The nanobody covers a largely hydrophobic stretch of strands on the PRC barrel domain of ribosome maturation factor RimM, from Listeria monocytogenes serotype 4b, together with the loops that border it. All structures and binding effects described here are computed rather than measured.

Target sequence: ENEFYFHEIIGCIVVTTDGEELGEITEILTPGANDVWVVKGSDKKEKLIPYIADVVKEININDKKITIEVMEGL

Starting nanobody: QVQLVEYGGGSVQAGGYLRLSCVASGSLSNLLLVGWYRQAPGKERELVASIFSDGSTSYADSVKGRFTISRDNAKNTVYLQMNSLKPEDTAVYYCAAVDRYNLLRQYWGQGTQVTVSS

Structure prediction before any mutation:
Amino acid sequence: ENEFYFHEIIGCIVVTTDGEELGEITEILTPGANDVWVVKGSDKKEKLIPYIADVVKEININDKKITIEVMEGL
Amino acid sequence: QVQLVEYGGGSVQAGGYLRLSCVASGSLSNLLLVGWYRQAPGKERELVASIFSDGSTSYADSVKGRFTISRDNAKNTVYLQMNSLKPEDTAVYYCAAVDRYNLLRQYWGQGTQVTVSS
Repeated sequence: ENEFYFHEIIGCIVVTTDGEELGEITEILTPGANDVWVVKGSDKKEKLIPYIADVVKEININDKKITIEVMEGL
Repeated sequence: QVQLVEYGGGSVQAGGYLRLSCVASGSLSNLLLVGWYRQAPGKERELVASIFSDGSTSYADSVKGRFTISRDNAKNTVYLQMNSLKPEDTAVYYCAAVDRYNLLRQYWGQGTQVTVSS
């Protein structure tokens, strides 16, 4: 279901469910229980995004777009 | 706000070992994950290891089998045990963490130098 090749994920743009664009995936840390994506924004600062179901809501390889939820429901 | 401070860097000969520590100013339970980056001269930063709040770990291919990330919740500390060190492991190592409640809030240490000589 959620198994993708690295080249399909590298280069995807990460956006939040609120519409904020975080940047481009430049690196994936694997394998383990959960991958960690390195997302580089336009400010060249890196963010670590865990590939887990509570965070990653949609992966659209054709549009090179990945949607994440950044806030835990409190 | 969480502050991260790295300890344990230094110089060793190839084949040696070092243990880095990343001490957090608050409880590790407030962090979703903690990771170690490294940056060698003239190269881009590389994420080498991460540990999640549930204890699960991930590693870059370049360090698998040689590096081990672990945590001690009582000491609010994350460790990187580096074995079988190679000159290619020479870099500044940075600790980074992701806030559990707002994933856009991420914290970085100042880095510690590791030098592996042949």

Numbering is sequential along each chain and follows no antibody scheme. In the starting model, binder Leu33, Tyr37, Leu47 and Val98 gather around target Leu48. CDR2 lies against target Leu29, Asn34, Val36 and Pro50, while CDR3 extends to target Leu22, Lys47, Val55 and Val70. Each round is compared with the reference, the best design so far, which is initially the starting nanobody.

In round 1, the L104F variant is predicted to lose affinity. Leu104 in CDR3 rests against target Leu22, Lys47 and Val70, and with phenylalanine the complex cannot be modelled reliably. The site may suit a branched aliphatic side chain better than a broad, rigid ring.

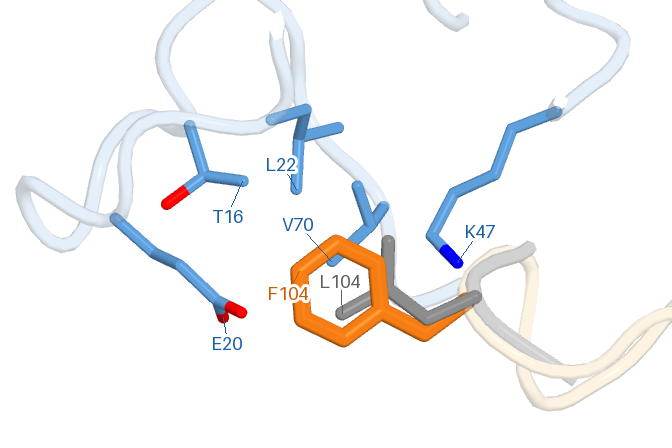
L104F is overlaid on the earlier pose, with the old side chain gray, the new one orange, and target residues including Leu22, Lys47 and Val70 blue. In every panel, a dashed line is a polar contact in that particular model; the text counts only contacts that most of the models share.

For R100H in round 2, predicted binding is about unchanged, and the swap is not kept. Neither arginine nor histidine at this CDR3 position holds a steady contact with the target, which probably explains the tolerance.

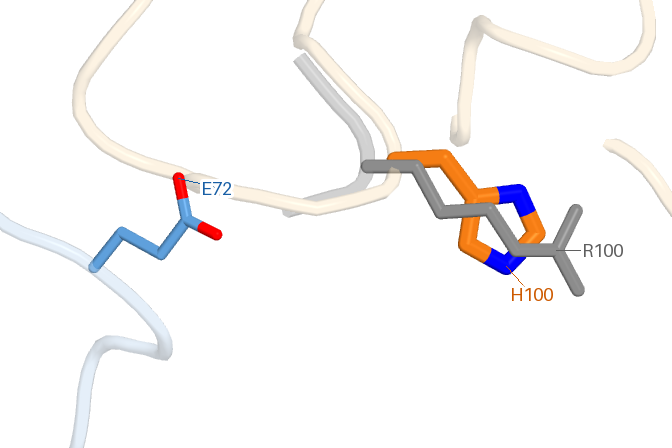
R100H is shown with target Glu72.

Round 3 computes L31F/L104G/Q106F against the reference, and the outcome is negative for binding. Glycine removes the side chain of binder Leu104, and phenylalanine replaces Gln106, which lies along target Lys47 and hydrogen-bonds to the backbone of target Leu48. Leu31 in CDR1 has no steady contact to lose. Either CDR3 swap could be costly, but the variant has no dependable pose and the effects cannot be separated.

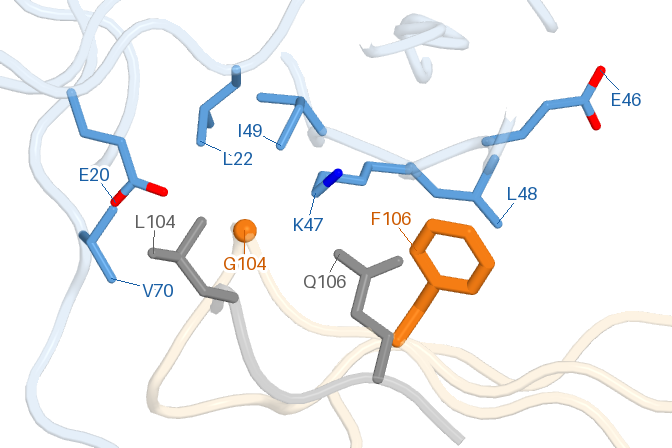
Q106F and L104G are shown with target Leu22, Lys47, Leu48 and Val70.

The L103P variant of round 4 is expected to lose affinity. Leu103 in CDR3 touches target Val55, whereas the variant's placement is uncertain. Proline has less reach, lacks a backbone NH and constrains the loop, any of which could disturb the fit.

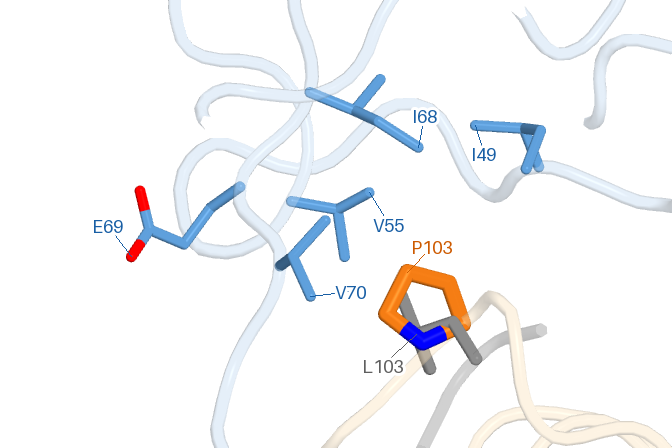
L103P is shown with target Ile49, Val55 and Val70.

With Y101F in round 5, modelled binding stays about level, and the reference keeps tyrosine. Tyr101 in CDR3 leans on target Leu74, while phenylalanine sits against target Gly73 and forms backbone-to-backbone hydrogen bonds with target Glu72 and Gly73. The hydroxyl appears dispensable.

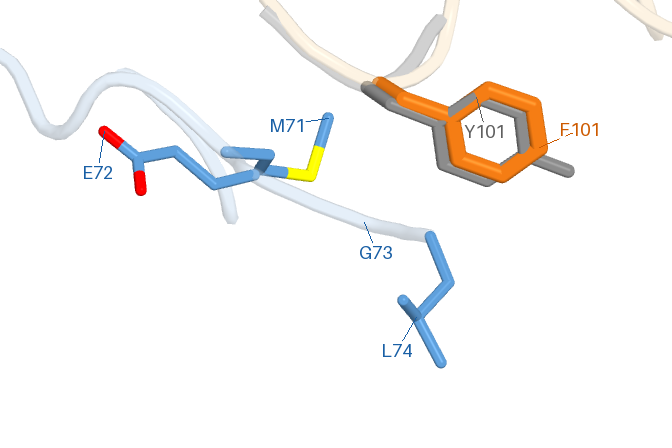
Y101F is shown with target Glu72, Gly73 and Leu74.

In round 6, the computed outcome of N102E is negative for binding. Asn102 in CDR3 only grazes target Val70 and Met71, and the variant gives no trustworthy pose, so the contacts do not explain the loss. Repulsion from nearby target Glu72 is one possibility.

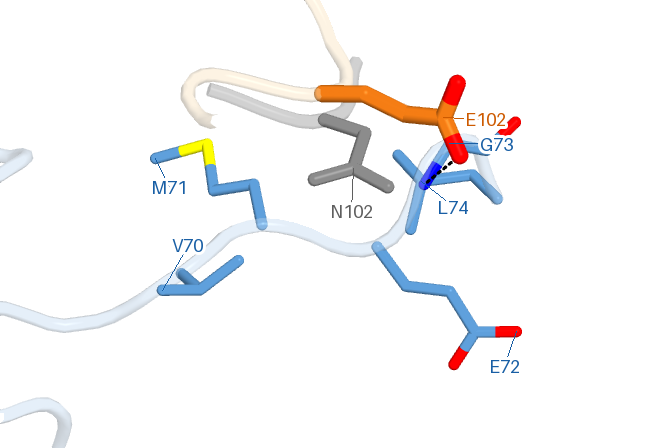
N102E is shown with target Val70, Met71 and Glu72.

Round 7 makes L33I/S56G/L103F, which is predicted to lower affinity. In the reference, Leu33 in CDR1 meets target Leu48 and Pro50, Ser56 in CDR2 brushes target Ala33 and Asn34, and binder Leu103 meets target Val55. The variant cannot be placed with confidence, and this round alone cannot distinguish altered branching, added flexibility and added bulk as causes.

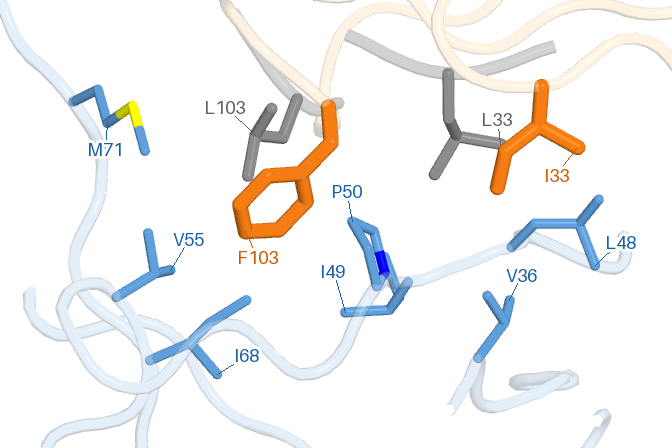
L103F and L33I are shown with target Val36, Leu48, Pro50 and Val55.

For V98P in round 8, the prediction is weaker binding. Val98, near the start of CDR3, belongs to the cluster around target Leu48. No reliable pose emerges with proline, which may distort the backbone from which the loop extends.

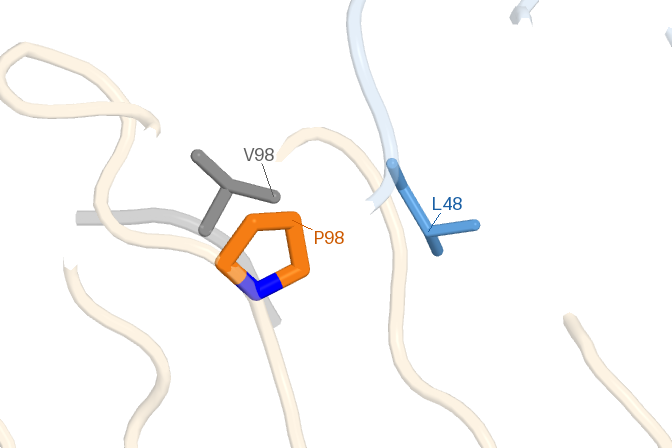
V98P is shown with target Leu48.

Computed against the reference, S56A/Y101L/L103N in round 9 is unfavorable for binding. Asparagine puts a polar amide where binder Leu103 meets hydrophobic target Val55, a plausible cost. However, the binder residues facing target Ala33, Asn34 and Leu74 change too, and the new contacts are unresolved.

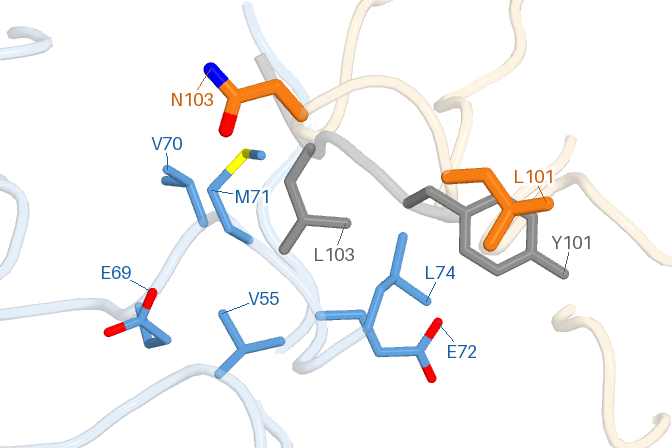
L103N and Y101L are overlaid on the earlier pose with target Val55, Val70 and Leu74.

The S58N/L103W/Q106L variant of round 10 is expected to lose affinity. Ser58 in CDR2 and Gln106 in CDR3 hydrogen-bond to the target backbone at Asn34 and Leu48, respectively. Leucine has no side-chain group for such a bond, asparagine has a different reach from serine, and tryptophan may crowd target Val55. The variant's pose is uncertain, and no single swap can be blamed.

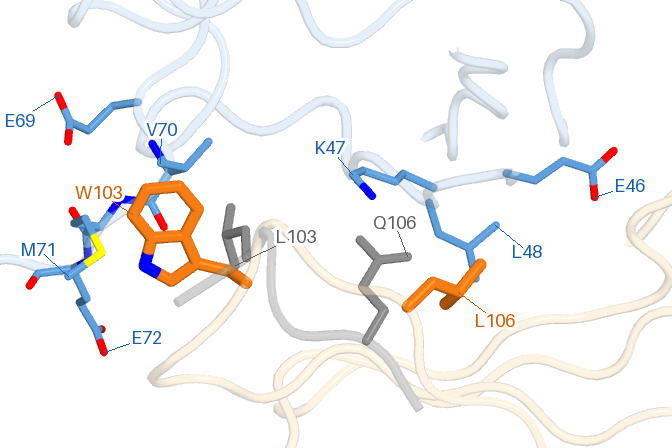
L103W and Q106L are overlaid on the earlier pose with target Lys47, Leu48 and Val70.

Round 11 tests L103F alone, and predicted binding weakens. The leucine contact with target Val55 gives way to an unreliable pose, so this swap could account for round 7 without its partners. Hydrophobicity alone seems insufficient at binder position 103, where the size and shape of leucine probably matter.

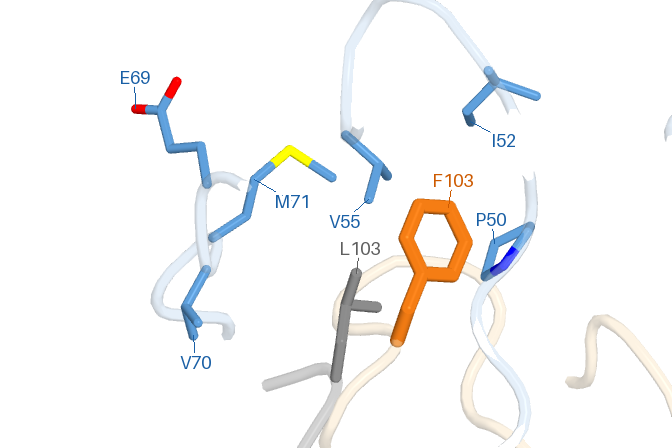
L103F is shown with target Ile52, Val55 and Val70.

In round 12, T57P/R100K/L104V has a negative computed effect on binding. Thr57 in CDR2 skims target Gly32 and Ala33, and binder Arg100 has no stable partner. Valine may be too short to span target Leu22 and Val70, or proline may strain CDR2, but the variant offers no dependable structure to settle this.

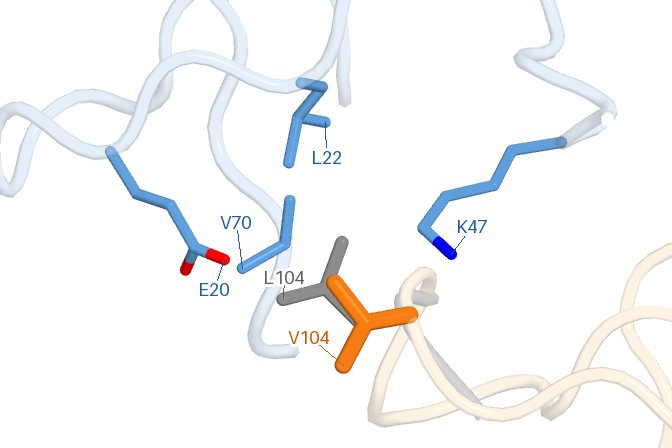
L104V is overlaid on the earlier pose with target Leu22, Lys47 and Val70.

The L104D variant of round 13 is predicted to lose affinity, leaving the starting nanobody as the reference. Although target Lys47 is close, aspartate would bring a charge against target Leu22 and Val70, and no convincing pose results. Every replacement of binder Leu104, alone or in combination, is consistent with a preference for a leucine-sized hydrophobic group.

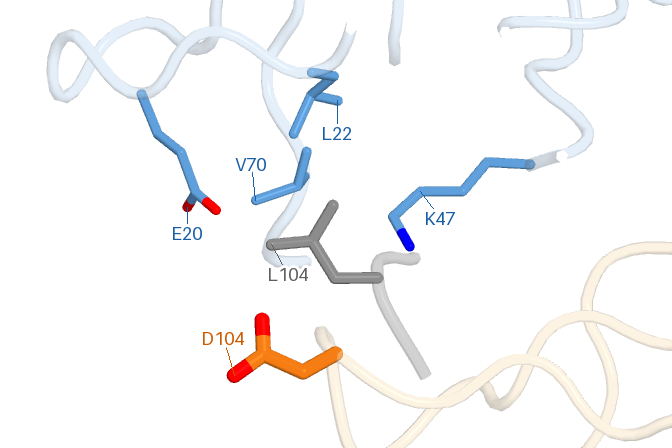
L104D is overlaid on the earlier pose with target Glu20, Leu22, Lys47 and Val70.

For F52L in round 14, predicted binding improves, and the variant becomes the reference. Phe52 in CDR2 contacts target Asn34, Val36 and Pro50, and leucine keeps all but Val36. Binder Leu33 shifts from target Pro50 to Val36, binder Tyr37 gains a hydrogen bond to target Glu46, and binder Lys64 leaves target Pro31. The smaller side chain may let the nanobody settle more comfortably on the strands.

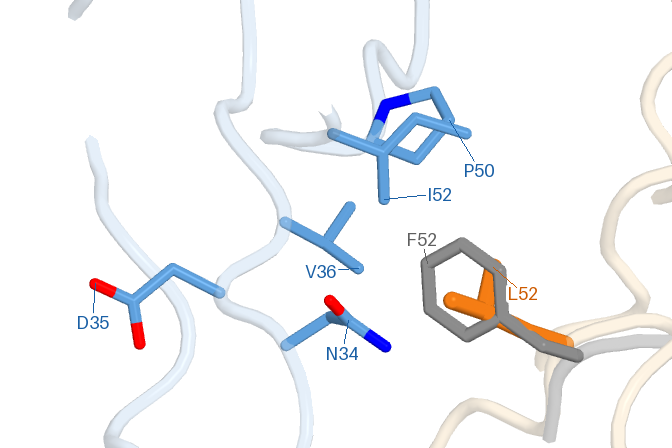
F52L is shown with target Asn34, Val36 and Pro50.

Round 15 computes L33I/V98A/Y101K against this reference; the outcome is strongly positive for binding, and all three swaps are carried forward. Locally, little changes. Binder Ile33 retains target Val36 and Leu48, binder Ala98 now only brushes Leu48, and binder Lys101 keeps the backbone hydrogen bond to target Glu72 that tyrosine makes in the F52L design.

In the framework, Arg45 gains a salt bridge with target Glu46, though it also approaches the like-charged target Lys45. Binder Tyr37 trades its hydrogen bond to that glutamate for packing, and binder Leu104 loses target Lys47. A smaller residue at 98 may let the framework shift, and lysine may suit the acidic end of the target domain, but no swap is tested in isolation.

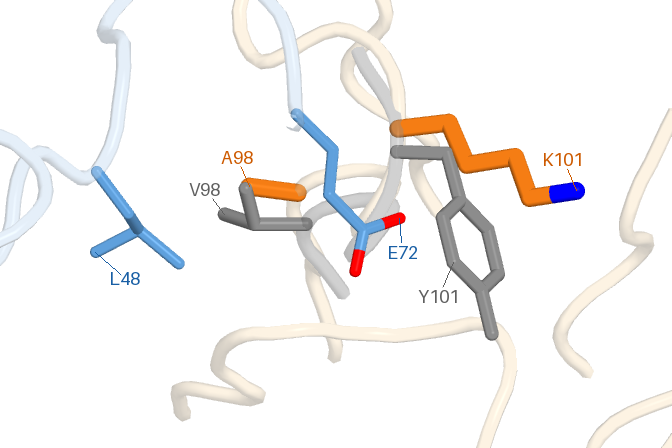
Y101K and V98A are shown with target Leu48 and Glu72.

In round 16, the S58G variant is predicted to gain affinity and becomes the reference. Binder Ser58 lies against target Leu29 and Pro31 and hydrogen-bonds to the backbone of target Asn34. Glycine gives up that bond and most of the packing, but binder Asp54 gains a hydrogen bond to Asn34. Extra room or flexibility may allow a better arrangement of CDR2.

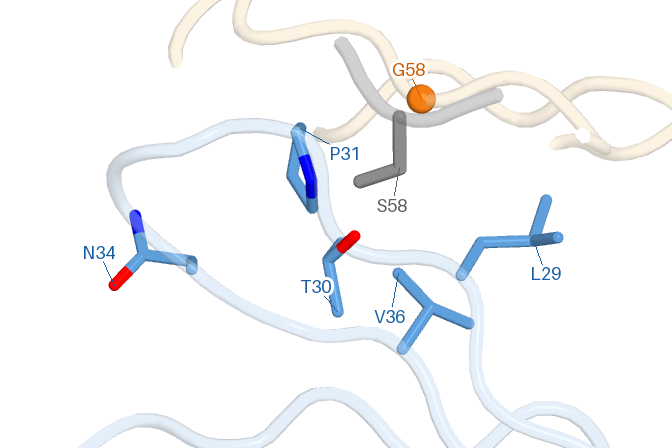
S58G is shown with target Leu29, Pro31 and Asn34.

With S56P in round 17, modelled binding is about unchanged, and the swap is not retained. Binder Ser56 lightly touches target Asn34, whereas proline rests on target Ala33 and the bond from binder Asp54 to Asn34 disappears. The gain and loss may roughly cancel.

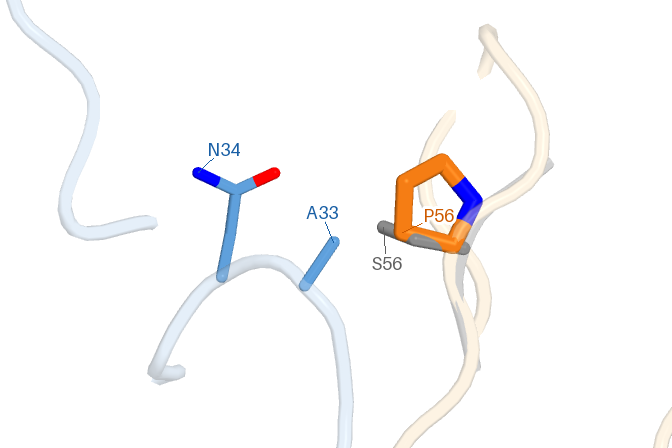
S56P is shown with target Ala33 and Asn34.

The best design overall carries L33I/F52L/S58G/V98A/Y101K. Its predicted binding is far better than that of the starting nanobody, with moderate confidence in the modelled interface.

Final nanobody: QVQLVEYGGGSVQAGGYLRLSCVASGSLSNLLIVGWYRQAPGKERELVASILSDGSTGYADSVKGRFTISRDNAKNTVYLQMNSLKPEDTAVYYCAAADRKNLLRQYWGQGTQVTVSS

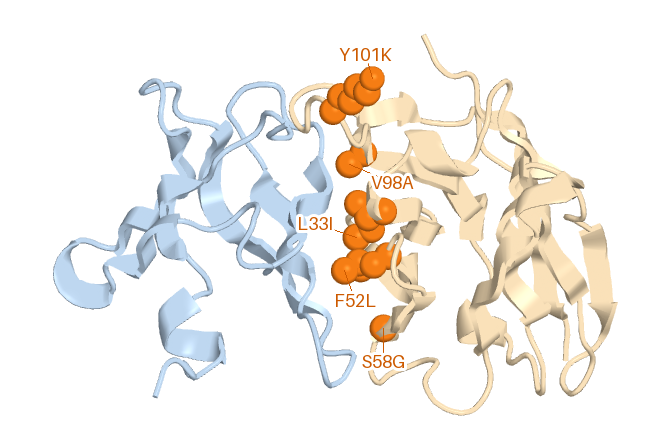
The final complex is shown with the target pale blue, the binder pale orange, and side chains that differ from the start as orange spheres.

Against this target, the predictions favor a hydrophobic center in which binder Ile33, Tyr37 and Leu47 cover target Leu48 and the neighboring Leu29, Val36 and Val38, while binder Leu32 and Leu52 meet target Pro50. In CDR3 they favor leucine at 103, against target Ile49, Val55 and Val70, and at 104, against target Leu22 and Val70. Polar contacts surround this center: binder Lys101, Leu103 and Gln106 hydrogen-bond to the target backbone, binder Arg45 pairs with target Glu46, and binder Asp54 bonds to target Asn34.

The predictions also favor less bulk in CDR2, with leucine at 52 and glycine at 58, and they favor binder Ile33, Ala98 and Lys101 as a set. They tolerate histidine at 100, phenylalanine at 101 and proline at 56 in the designs where these are tried. They argue against phenylalanine at 103 or 104, acidic side chains at 102 or 104, and proline at 98 or 103.